# Side-chain swaps in a nanobody against a Sphingomonas DUF3617 protein

The surface that this nanobody covers on its target, a DUF3617 family protein from Sphingomonas, consists mainly of β-strands, together with a short stretch of loop.

Target sequence: MTGRVRYAFLGVALTAAAPATLLSQIAPGLWEFSGPRNAPVRRVCLREPEVLARVEHQRRNCTQSIVRNDSITAIVDYTCPGAGFGNSKITMLTPRSMRIETQGISGEAPFAYVVQARRIGPCPAH

Starting nanobody: DVQLQESGGGLVQAGGSLRLSCAASGSITSFNNVGWWRQAPGKEREFVARISLSGITNLADSVKGRFTISIDSAENTLALQMNRLKPEDTAVYYCFAMLGGFYWGQGTQVTVSS

This is the structural model for those sequences.
């Protein structure tokens, strides 16, 4: 006697994970910025990924607009009252290694340059 | 390969108004940021105002409340409305545009007499 089984499974929601955005993939920690040519290497303790975009205006209280944030490219426009503004295009090489093209106004002076940023470890205790 | 041309400068008495325009050889809405700088005689260039592609505006403290920056997409121009002009606003005004670098206009003279 052949049995027939009817499918009674309704309401199973399959959730697909969205591809991670570039800014969501930035690990907090100690980041090292290299470039432009002849500029000293800079190290910054990052807690928030948006600070990576503020290469010229690090450690400032700024507001920002995210123009693009896909898995390999982010474009961030930011404003730092009294200190200028910038626009940064971040290209992910790895989650710990980025190329940043940045331009804007720092105080009264224009800037435009490219830096490489890489995470080199945890932030120092003090 | 981007060309910017300012217009609308001139001589005006203190308290008066001027409207500067900047025309671009390409679409002005294609730039990440557009804005205005100025340079007074014997001084370094000074930021005046910018407007970003997302519509964020910033003005220097010295002009805040008196100047307004806008884009006219139909005319493909950037404008600076300058009200309540002061003698210290006397300068050559430069249009700038940002896309992977800076592009500058040739400047237009604004002279404010007391």
């Amino acid at each position: 006697m052949t049995g027939r089984v009817r499918y009674a499974f309704l309401g199973v929601a399959l959730t697909a994970a969205a591809p991670a955005t570039l800014l969501s993939q930035i690990a907090p920690g100690l980041w090292e910025f290299s470039g432009p040519r002849n500029a000293p290497v800079r190290r910054v303790c990052l807690r928030e990924p948006e600070v990576l975009a503020r290469v010229e205006h690090q450690r400032r209280n700024c507001t920002q607009s995210i123009v693009r944030n896909d898995s390999i490219t982010a474009i961030v426009d930011y404003t730092c009252p009294g200190a200028g503004f910038g626009n940064s295009k971040i290209t992910m090489l790895t989650p710990r290694s980025m190329r940043i093209e940045t331009q804007g106004i720092s105080g009264e002076a224009p800037f435009a340059y490219v830096v490489q940023a890489r995470r080199i470890g945890p932030c120092p205790a003090h | 390969d981007v060309q910017l041309q300012e217009s609308g400068g001139g001589l005006v008495q203190a308290g008066g108004s001027l409207r500067l325009s900047c025309a671009a050889s390409g679409s002005i809405t294609s730039f990440n940021n557009v804005g205005w700088w100025r340079q007074a005689p014997g001084k370094e260039r000074e930021f005046v105002a910018r407007i970003s592609l997302s519509g964020i505006t910033n003005l220097a403290d010295s002009v805040k409340g008196r100047f307004t920056i806008s884009i006219d997409s139909a005319e493909n121009t950037l404008a600076l409305q300058m009200n309540r002009l002061k003698p210290e606003d006397t300068a050559v005004y430069y249009c700038f545009a940002m896309l992977g670098g800076f592009y500058w206009g040739q400047g237009t003279q604004v002279t404010v007499s007391s």

Every structure and binding outcome described here is computed rather than measured. Residues are numbered sequentially along each chain, not by an antibody scheme. Each step makes swaps in the binder and is compared with the baseline, the best design up to that point.

## 1. S54→Y/I56→V/F102→L

S54→Y/I56→V/F102→L is predicted to render the binder more potent. In CDR2, S54 only grazes target S65, whereas the larger tyrosine lies against target V67, I75 and N87, a partly nonpolar patch suited to a ring. V56 settles on target S65 and D77. In CDR3, L102 keeps target I105 and P110 but gives up G104.

The pose shifts: binder S52 gains a hydrogen bond to target D77 as binder N33 loses one, and binder R50 gains one to the backbone of target Y78. No single swap can be credited, and all three enter the baseline.

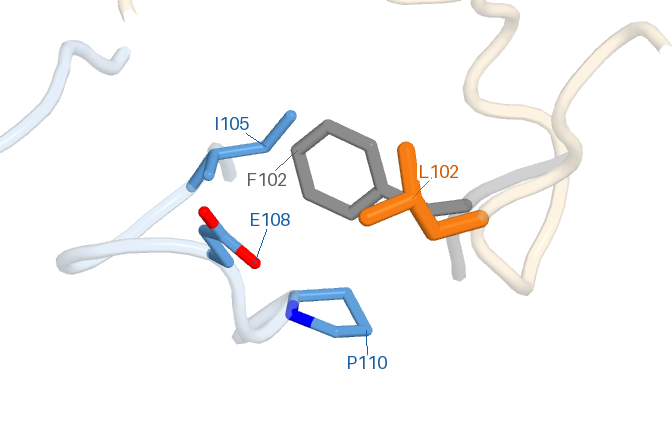
F102→L near target I105, E108 and P110, with the old binder laid onto the new pose; the old side chain is gray, the new one orange and target residues blue. Here and below, any dashes link polar atoms that lie close in one sampled model; some don't hold up in repeat predictions, and the text doesn't count them.

## 2. N32→Y/R50→F/N58→S

For N32→Y/R50→F/N58→S, predicted binding is much lower. In the baseline, binder R50 forms a salt bridge with target D77, while binder N32 and N58 hydrogen-bond to target N87 and T79, respectively. The variant cannot be placed reliably, so blaming the lost charge is only an inference. The baseline stands.

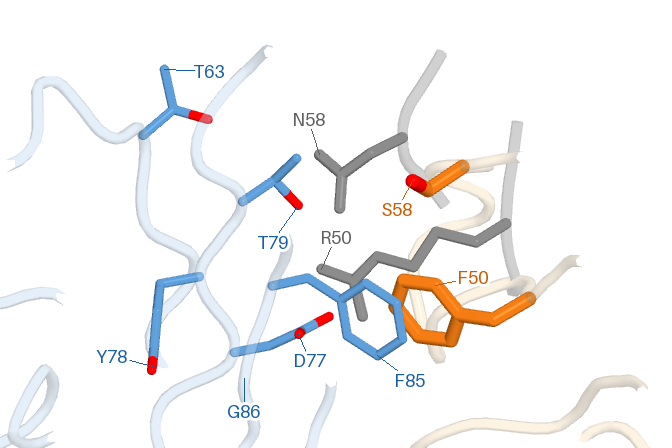
R50→F/N58→S beside target D77, Y78, T79 and F85.

## 3. Y54→S/N58→D

The predicted outcome of Y54→S/N58→D is a large loss of affinity, and the pair is dropped. No dependable pose emerges. Serine is probably too short to cover target V67 and I75, and aspartate, replacing a partner of target T79, may be repelled by nearby target D77.

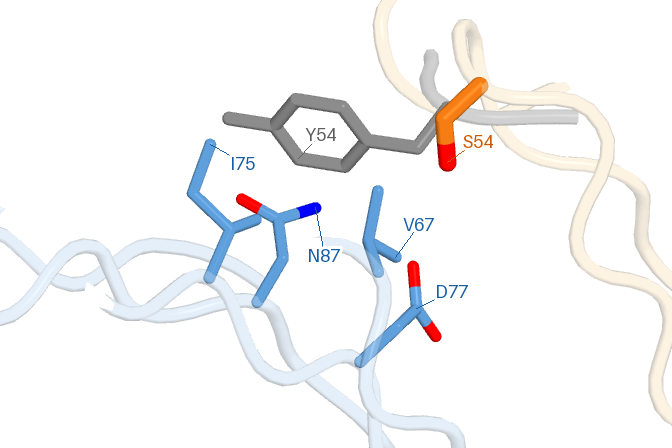
Y54→S, laid onto the baseline pose, near target V67, I75 and N87.

## 4. N33→I/L102→W

With N33→I/L102→W, the modelled association seems to deteriorate sharply, so the baseline is kept. Binder N33 normally rests on target F85, and L102 on target I105 and P110. Branching at the first site or a bulky indole at the second may fit poorly, but the variant's placement is too uncertain to tell.

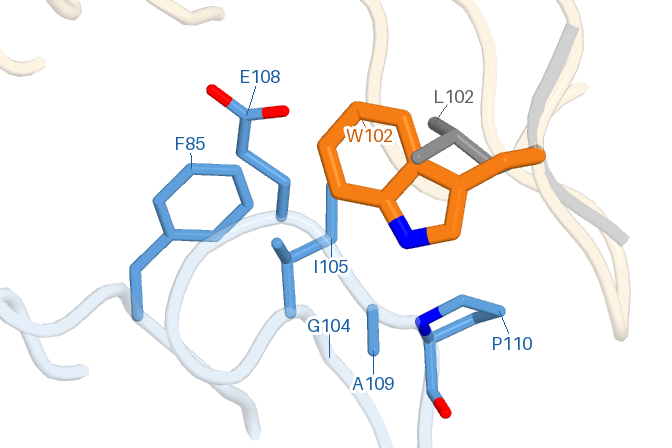
L102→W, laid onto the baseline pose, near target I105, E108 and P110.

## 5. Y54→H/F96→W

For predicted binding, Y54→H/F96→W is very harmful and is set aside. Histidine offers target V67 and I75 a smaller, more polar ring, while tryptophan may crowd the place where binder F96 meets target F85 and I105. Without a trustworthy structure, either explanation remains possible.

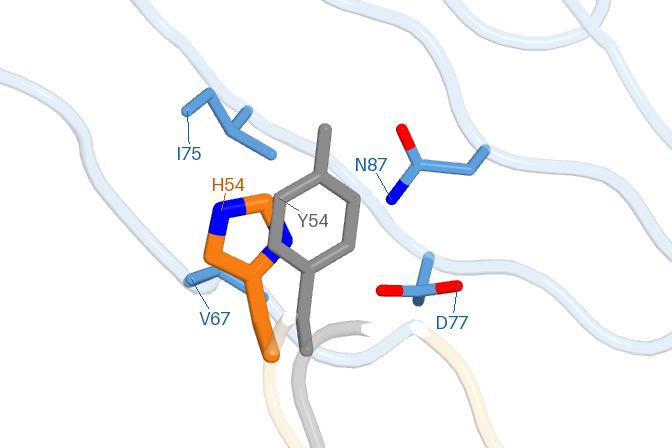
Y54→H facing target V67, I75 and N87.

## 6. R50→N/S52→Q

R50→N/S52→Q is expected to render the binder less potent. Binder R50 pairs with target D77, hydrogen-bonds to target T79 and the Y78 backbone, and leans on target F85; asparagine retains only a faint touch on F85. Q52 lies against target T79 in place of serine's hydrogen bond to D77. The binder adopts a different pose, plausibly because both links to the carboxylate are gone. Neither swap is kept.

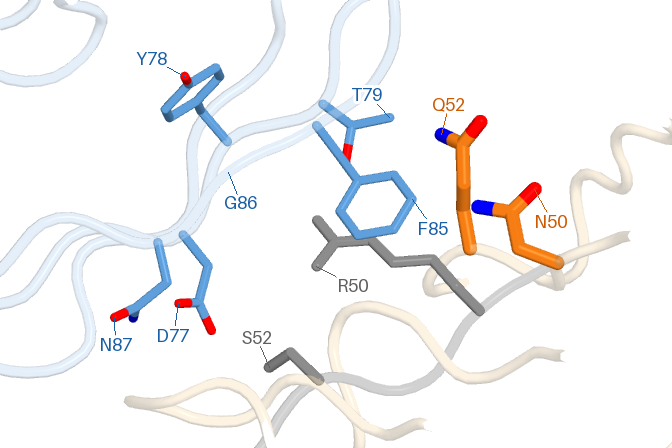
R50→N/S52→Q beside target D77, Y78, T79 and F85.

## 7. N32→S/S52→T/M98→Y

For N32→S/S52→T/M98→Y, computed binding is far lower, leaving the baseline unchanged. The first two swaps alter hydrogen-bond partners of target N87 and D77, and the third puts a rigid ring where methionine meets target G104. Altered reach or crowding could be responsible, but there is no reliable pose to check.

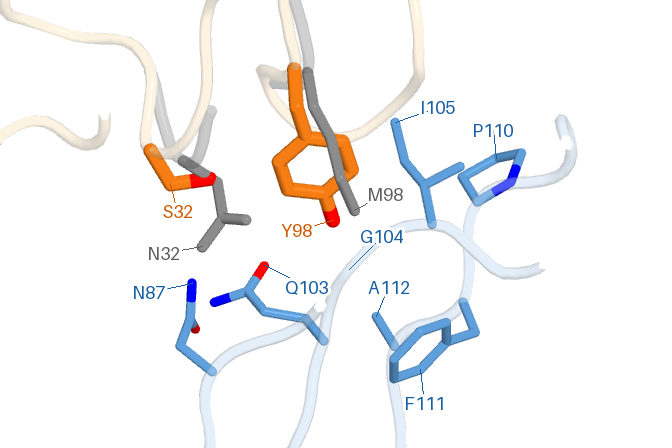
N32→S/M98→Y, laid onto the baseline pose, near target N87, Q103 and G104.

## 8. L53→I/N58→T

The predicted outcome of L53→I/N58→T is a gain of affinity. I53 brushes target N87, where leucine has no lasting contact. T58 both touches and hydrogen-bonds to target T79, as asparagine does, so a small hydroxyl side chain appears to serve here. These nearly unchanged contacts do not explain the gain. Both swaps join the baseline.

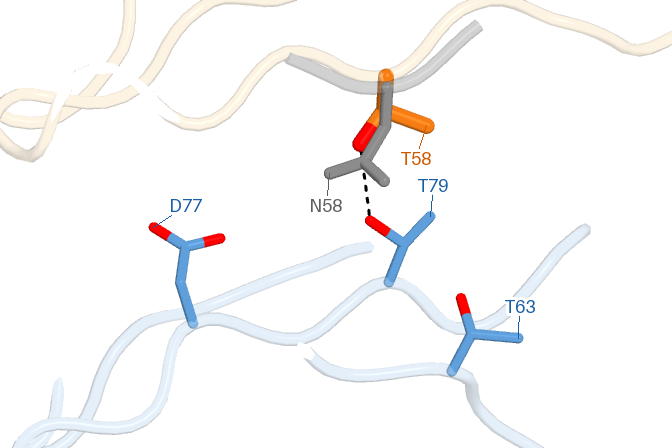
N58→T beside target T63, D77 and T79.

## 9. T57→I/L99→R

With T57→I/L99→R, the modelled association seems to hold. Neither position engages the target consistently before or after, which may be why such different chemistry is tolerated. The baseline stays as it is.

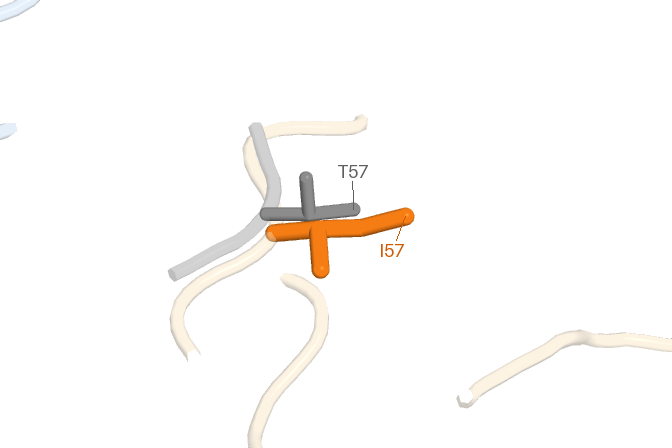
T57→I, with no target residue close enough to be drawn.

## 10. M98→V/L99→R

For predicted binding, M98→V/L99→R is beneficial. The compact valine keeps methionine's contacts with target Q103 and I105 but not G104, and R99 just reaches target Q103. Elsewhere, binder framework residue R45 gains a salt bridge with target E108, and binder G100 gains a backbone hydrogen bond to target Q103.

Since L99→R brings no evident benefit in step 9, valine may be what lets CDR3 settle, though it is never tested alone. Both swaps are carried forward.

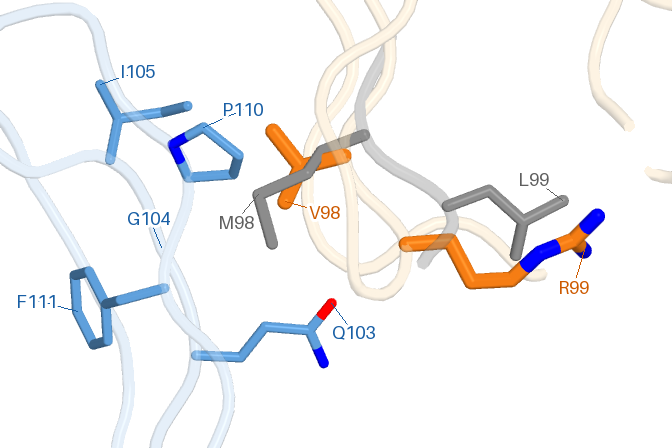
M98→V/L99→R near target Q103, G104 and I105.

## 11. G101→D/L102→I

G101→D/L102→I renders the binder neither more nor less potent in the prediction. Position 101 still only skims target P110, and isoleucine, similar to leucine in size and hydrophobicity, covers the same target I105 and P110. Binder V98 loses its contact with target Q103. The baseline is retained.

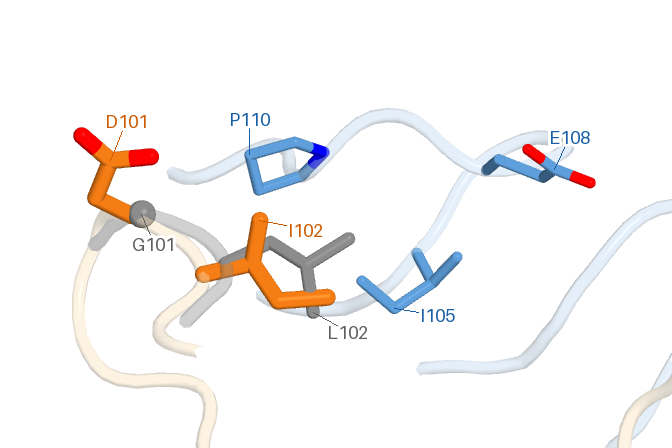
G101→D/L102→I near target I105, E108 and P110.

## 12. T58→I/F96→V/L102→E

For T58→I/F96→V/L102→E, expected binding is much lower, and the swaps are discarded. They remove a hydroxyl beside target T79, take an aromatic partner from target F85, and bring a charge to nonpolar target I105 and P110. Each could be costly, and the complex is too uncertain to separate them.

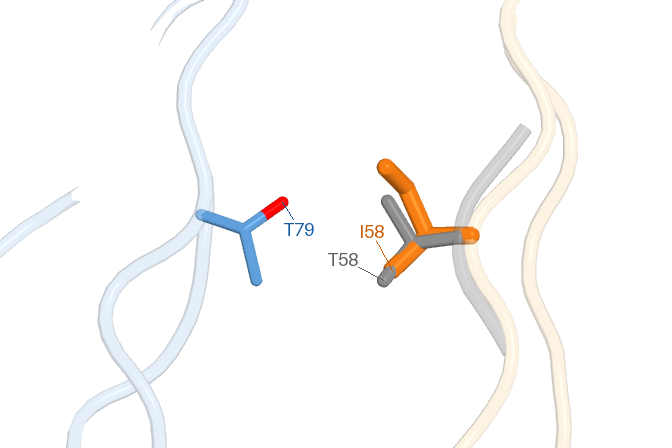
T58→I, laid onto the baseline pose, beside target T79.

## 13. N33→Y/R50→L

The predicted outcome of N33→Y/R50→L is a steep loss of affinity. Both original residues touch target F85. Leucine cannot reproduce arginine's salt bridge with target D77, and tyrosine may be too large at position 33, although no credible pose confirms this. The baseline stands.

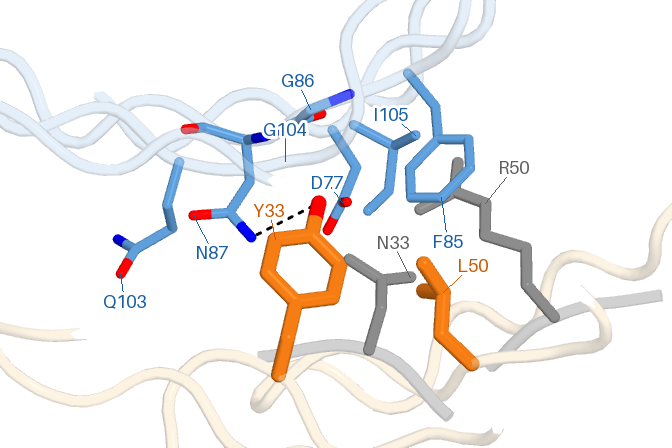
N33→Y/R50→L near target D77, F85 and Q103.

## 14. N32→Y/F96→L

With N32→Y/F96→L, the computed association seems to deteriorate greatly, and neither swap is adopted. The variant finds no convincing placement. Tyrosine probably cannot mimic the short amide that bonds to target N87 and rests on Q103, while leucine offers target F85 no ring.

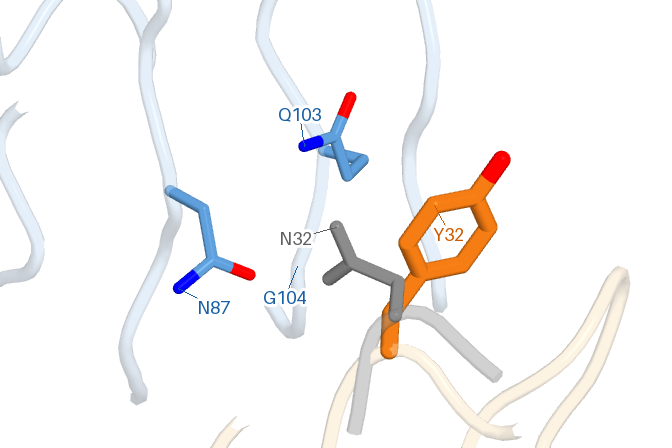
N32→Y beside target N87, Q103 and G104.

## 15. Y54→S/G100→A

For modelled binding, Y54→S/G100→A is severely harmful, so the baseline remains. Serine again removes the ring that covers target V67 and I75. Alanine may restrict the backbone shape that lets binder G100 bond to target Q103. With the pose unresolved, both ideas are inferences.

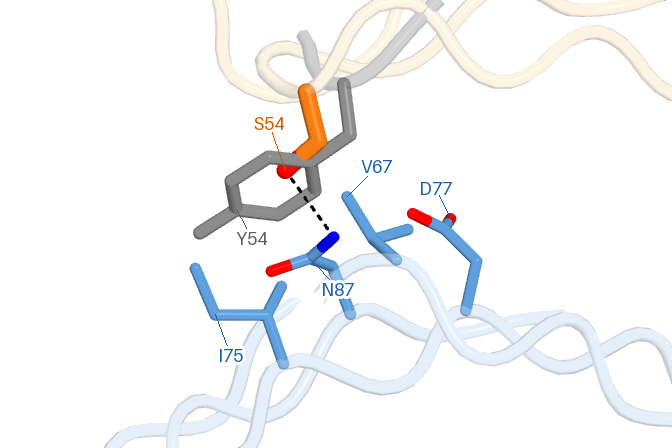
Y54→S facing target V67, I75 and N87.

## 16. I53→L/V56→T/L102→N

I53→L/V56→T/L102→N is predicted to render the binder far less potent and is not kept. Leucine at 53 is compatible with earlier baselines, so suspicion falls more on the polar replacements: threonine where valine meets target S65 and D77, and asparagine against target I105 and P110. No secure structure settles the matter.

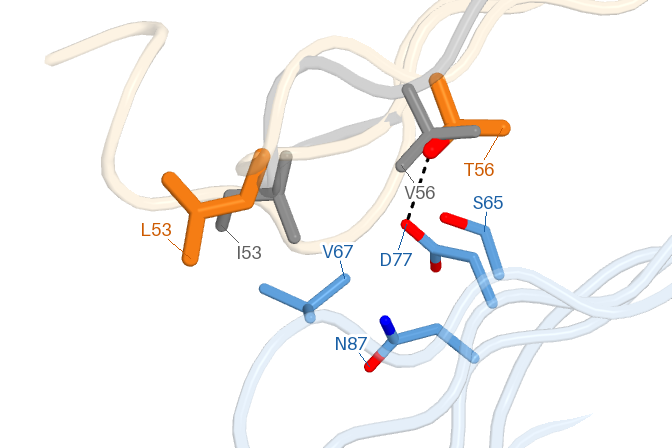
I53→L/V56→T near target S65, D77 and N87.

## 17. R50→T/Y54→H

For R50→T/Y54→H, predicted binding is far lower, and the baseline is unchanged. The binder's position becomes uncertain. Threonine lacks the charge and reach that arginine brings to target D77, Y78 and T79, and histidine presumably covers target V67 and I75 less well than tyrosine.

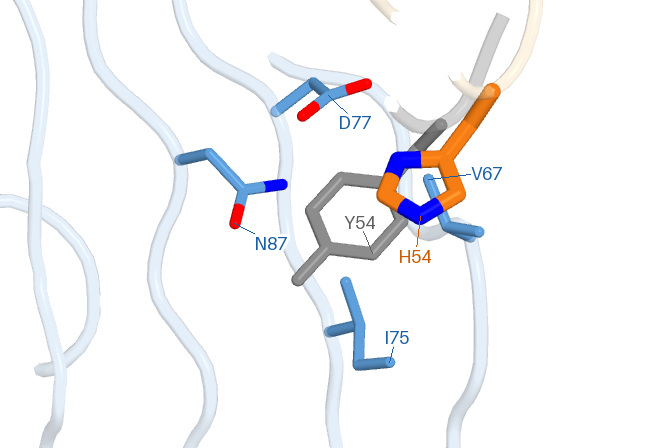
Y54→H near target V67, I75, D77 and N87.

## 18. R50→W/V98→I

The predicted outcome of R50→W/V98→I is a large loss of affinity, and the pair is dropped. Tryptophan supplies bulk but no charge for target D77, while isoleucine adds a carbon beside target Q103 and I105. The missing arginine seems the likelier cause, though the variant yields no dependable pose.

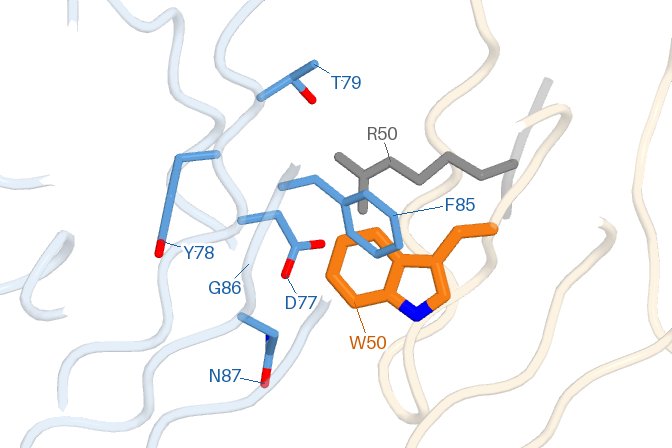
R50→W beside target D77, Y78, T79 and F85.

## 19. N33→V/G100→Q

With N33→V/G100→Q, the modelled association seems to deteriorate sharply. V33 still rests on target F85, but Q100 loses glycine's backbone hydrogen bond to target Q103 and merely grazes target P110.

The pose shifts, breaking the hydrogen bond from binder N32 to target N87 and separating binder W37 and R45 from target E108. New contacts, from binder S52 to target N87 and binder Y54 to target K89, apparently do not compensate. The baseline is kept.

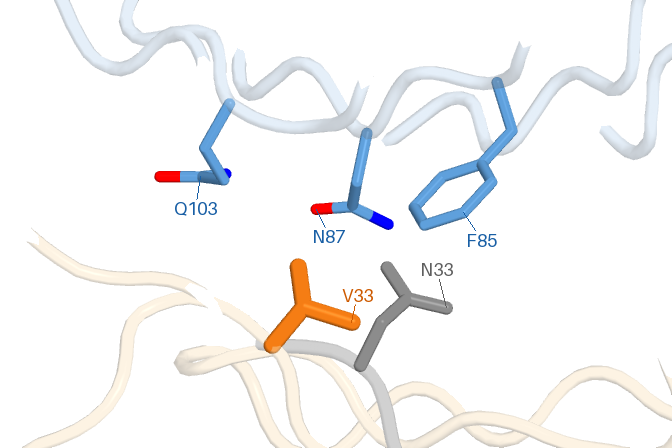
N33→V near target F85, N87 and Q103.

## The resulting design and what the target favors

The best design comes from step 10 and carries L53→I/S54→Y/I56→V/N58→T/M98→V/L99→R/F102→L. It is predicted to bind far better than the starting nanobody, with a confidently modelled interface.

Final sequence: DVQLQESGGGLVQAGGSLRLSCAASGSITSFNNVGWWRQAPGKEREFVARISIYGVTTLADSVKGRFTISIDSAENTLALQMNRLKPEDTAVYYCFAVRGGLYWGQGTQVTVSS

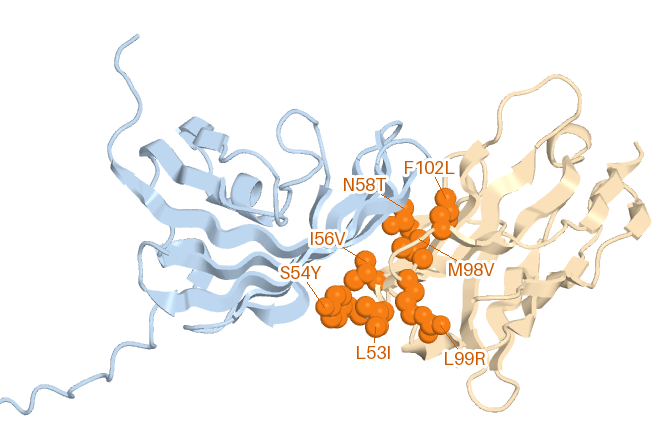
The whole final complex, with the target pale blue, the binder pale orange and side chains that differ from the start shown as orange spheres.

The predictions favor a polar network around target D77 and T79: arginine at binder position 50, serine at 52 and a small hydrogen-bonding residue such as threonine at 58. Beside it, they favor binder Y54 over target V67, I75 and N87, and binder V56 against target S65 and D77.

Target F85 is surrounded by binder N33, F47, R50 and F96. Target I105 appears to suit moderate aliphatic side chains, with valine at binder position 98 and leucine or isoleucine at 102, which also covers target P110. Binder N32 and the G100 backbone bond to target N87 and Q103, respectively, while framework W37 and R45 engage target E108. Binder positions 57, 99 and 101 seem more permissive.

Because the swaps come in groups, individual preferences remain inferences. Taken together, the predictions argue against replacing binder R50, Y54, F96 or G100, putting large rings at 32 or 33, and placing tryptophan or a polar side chain at 102.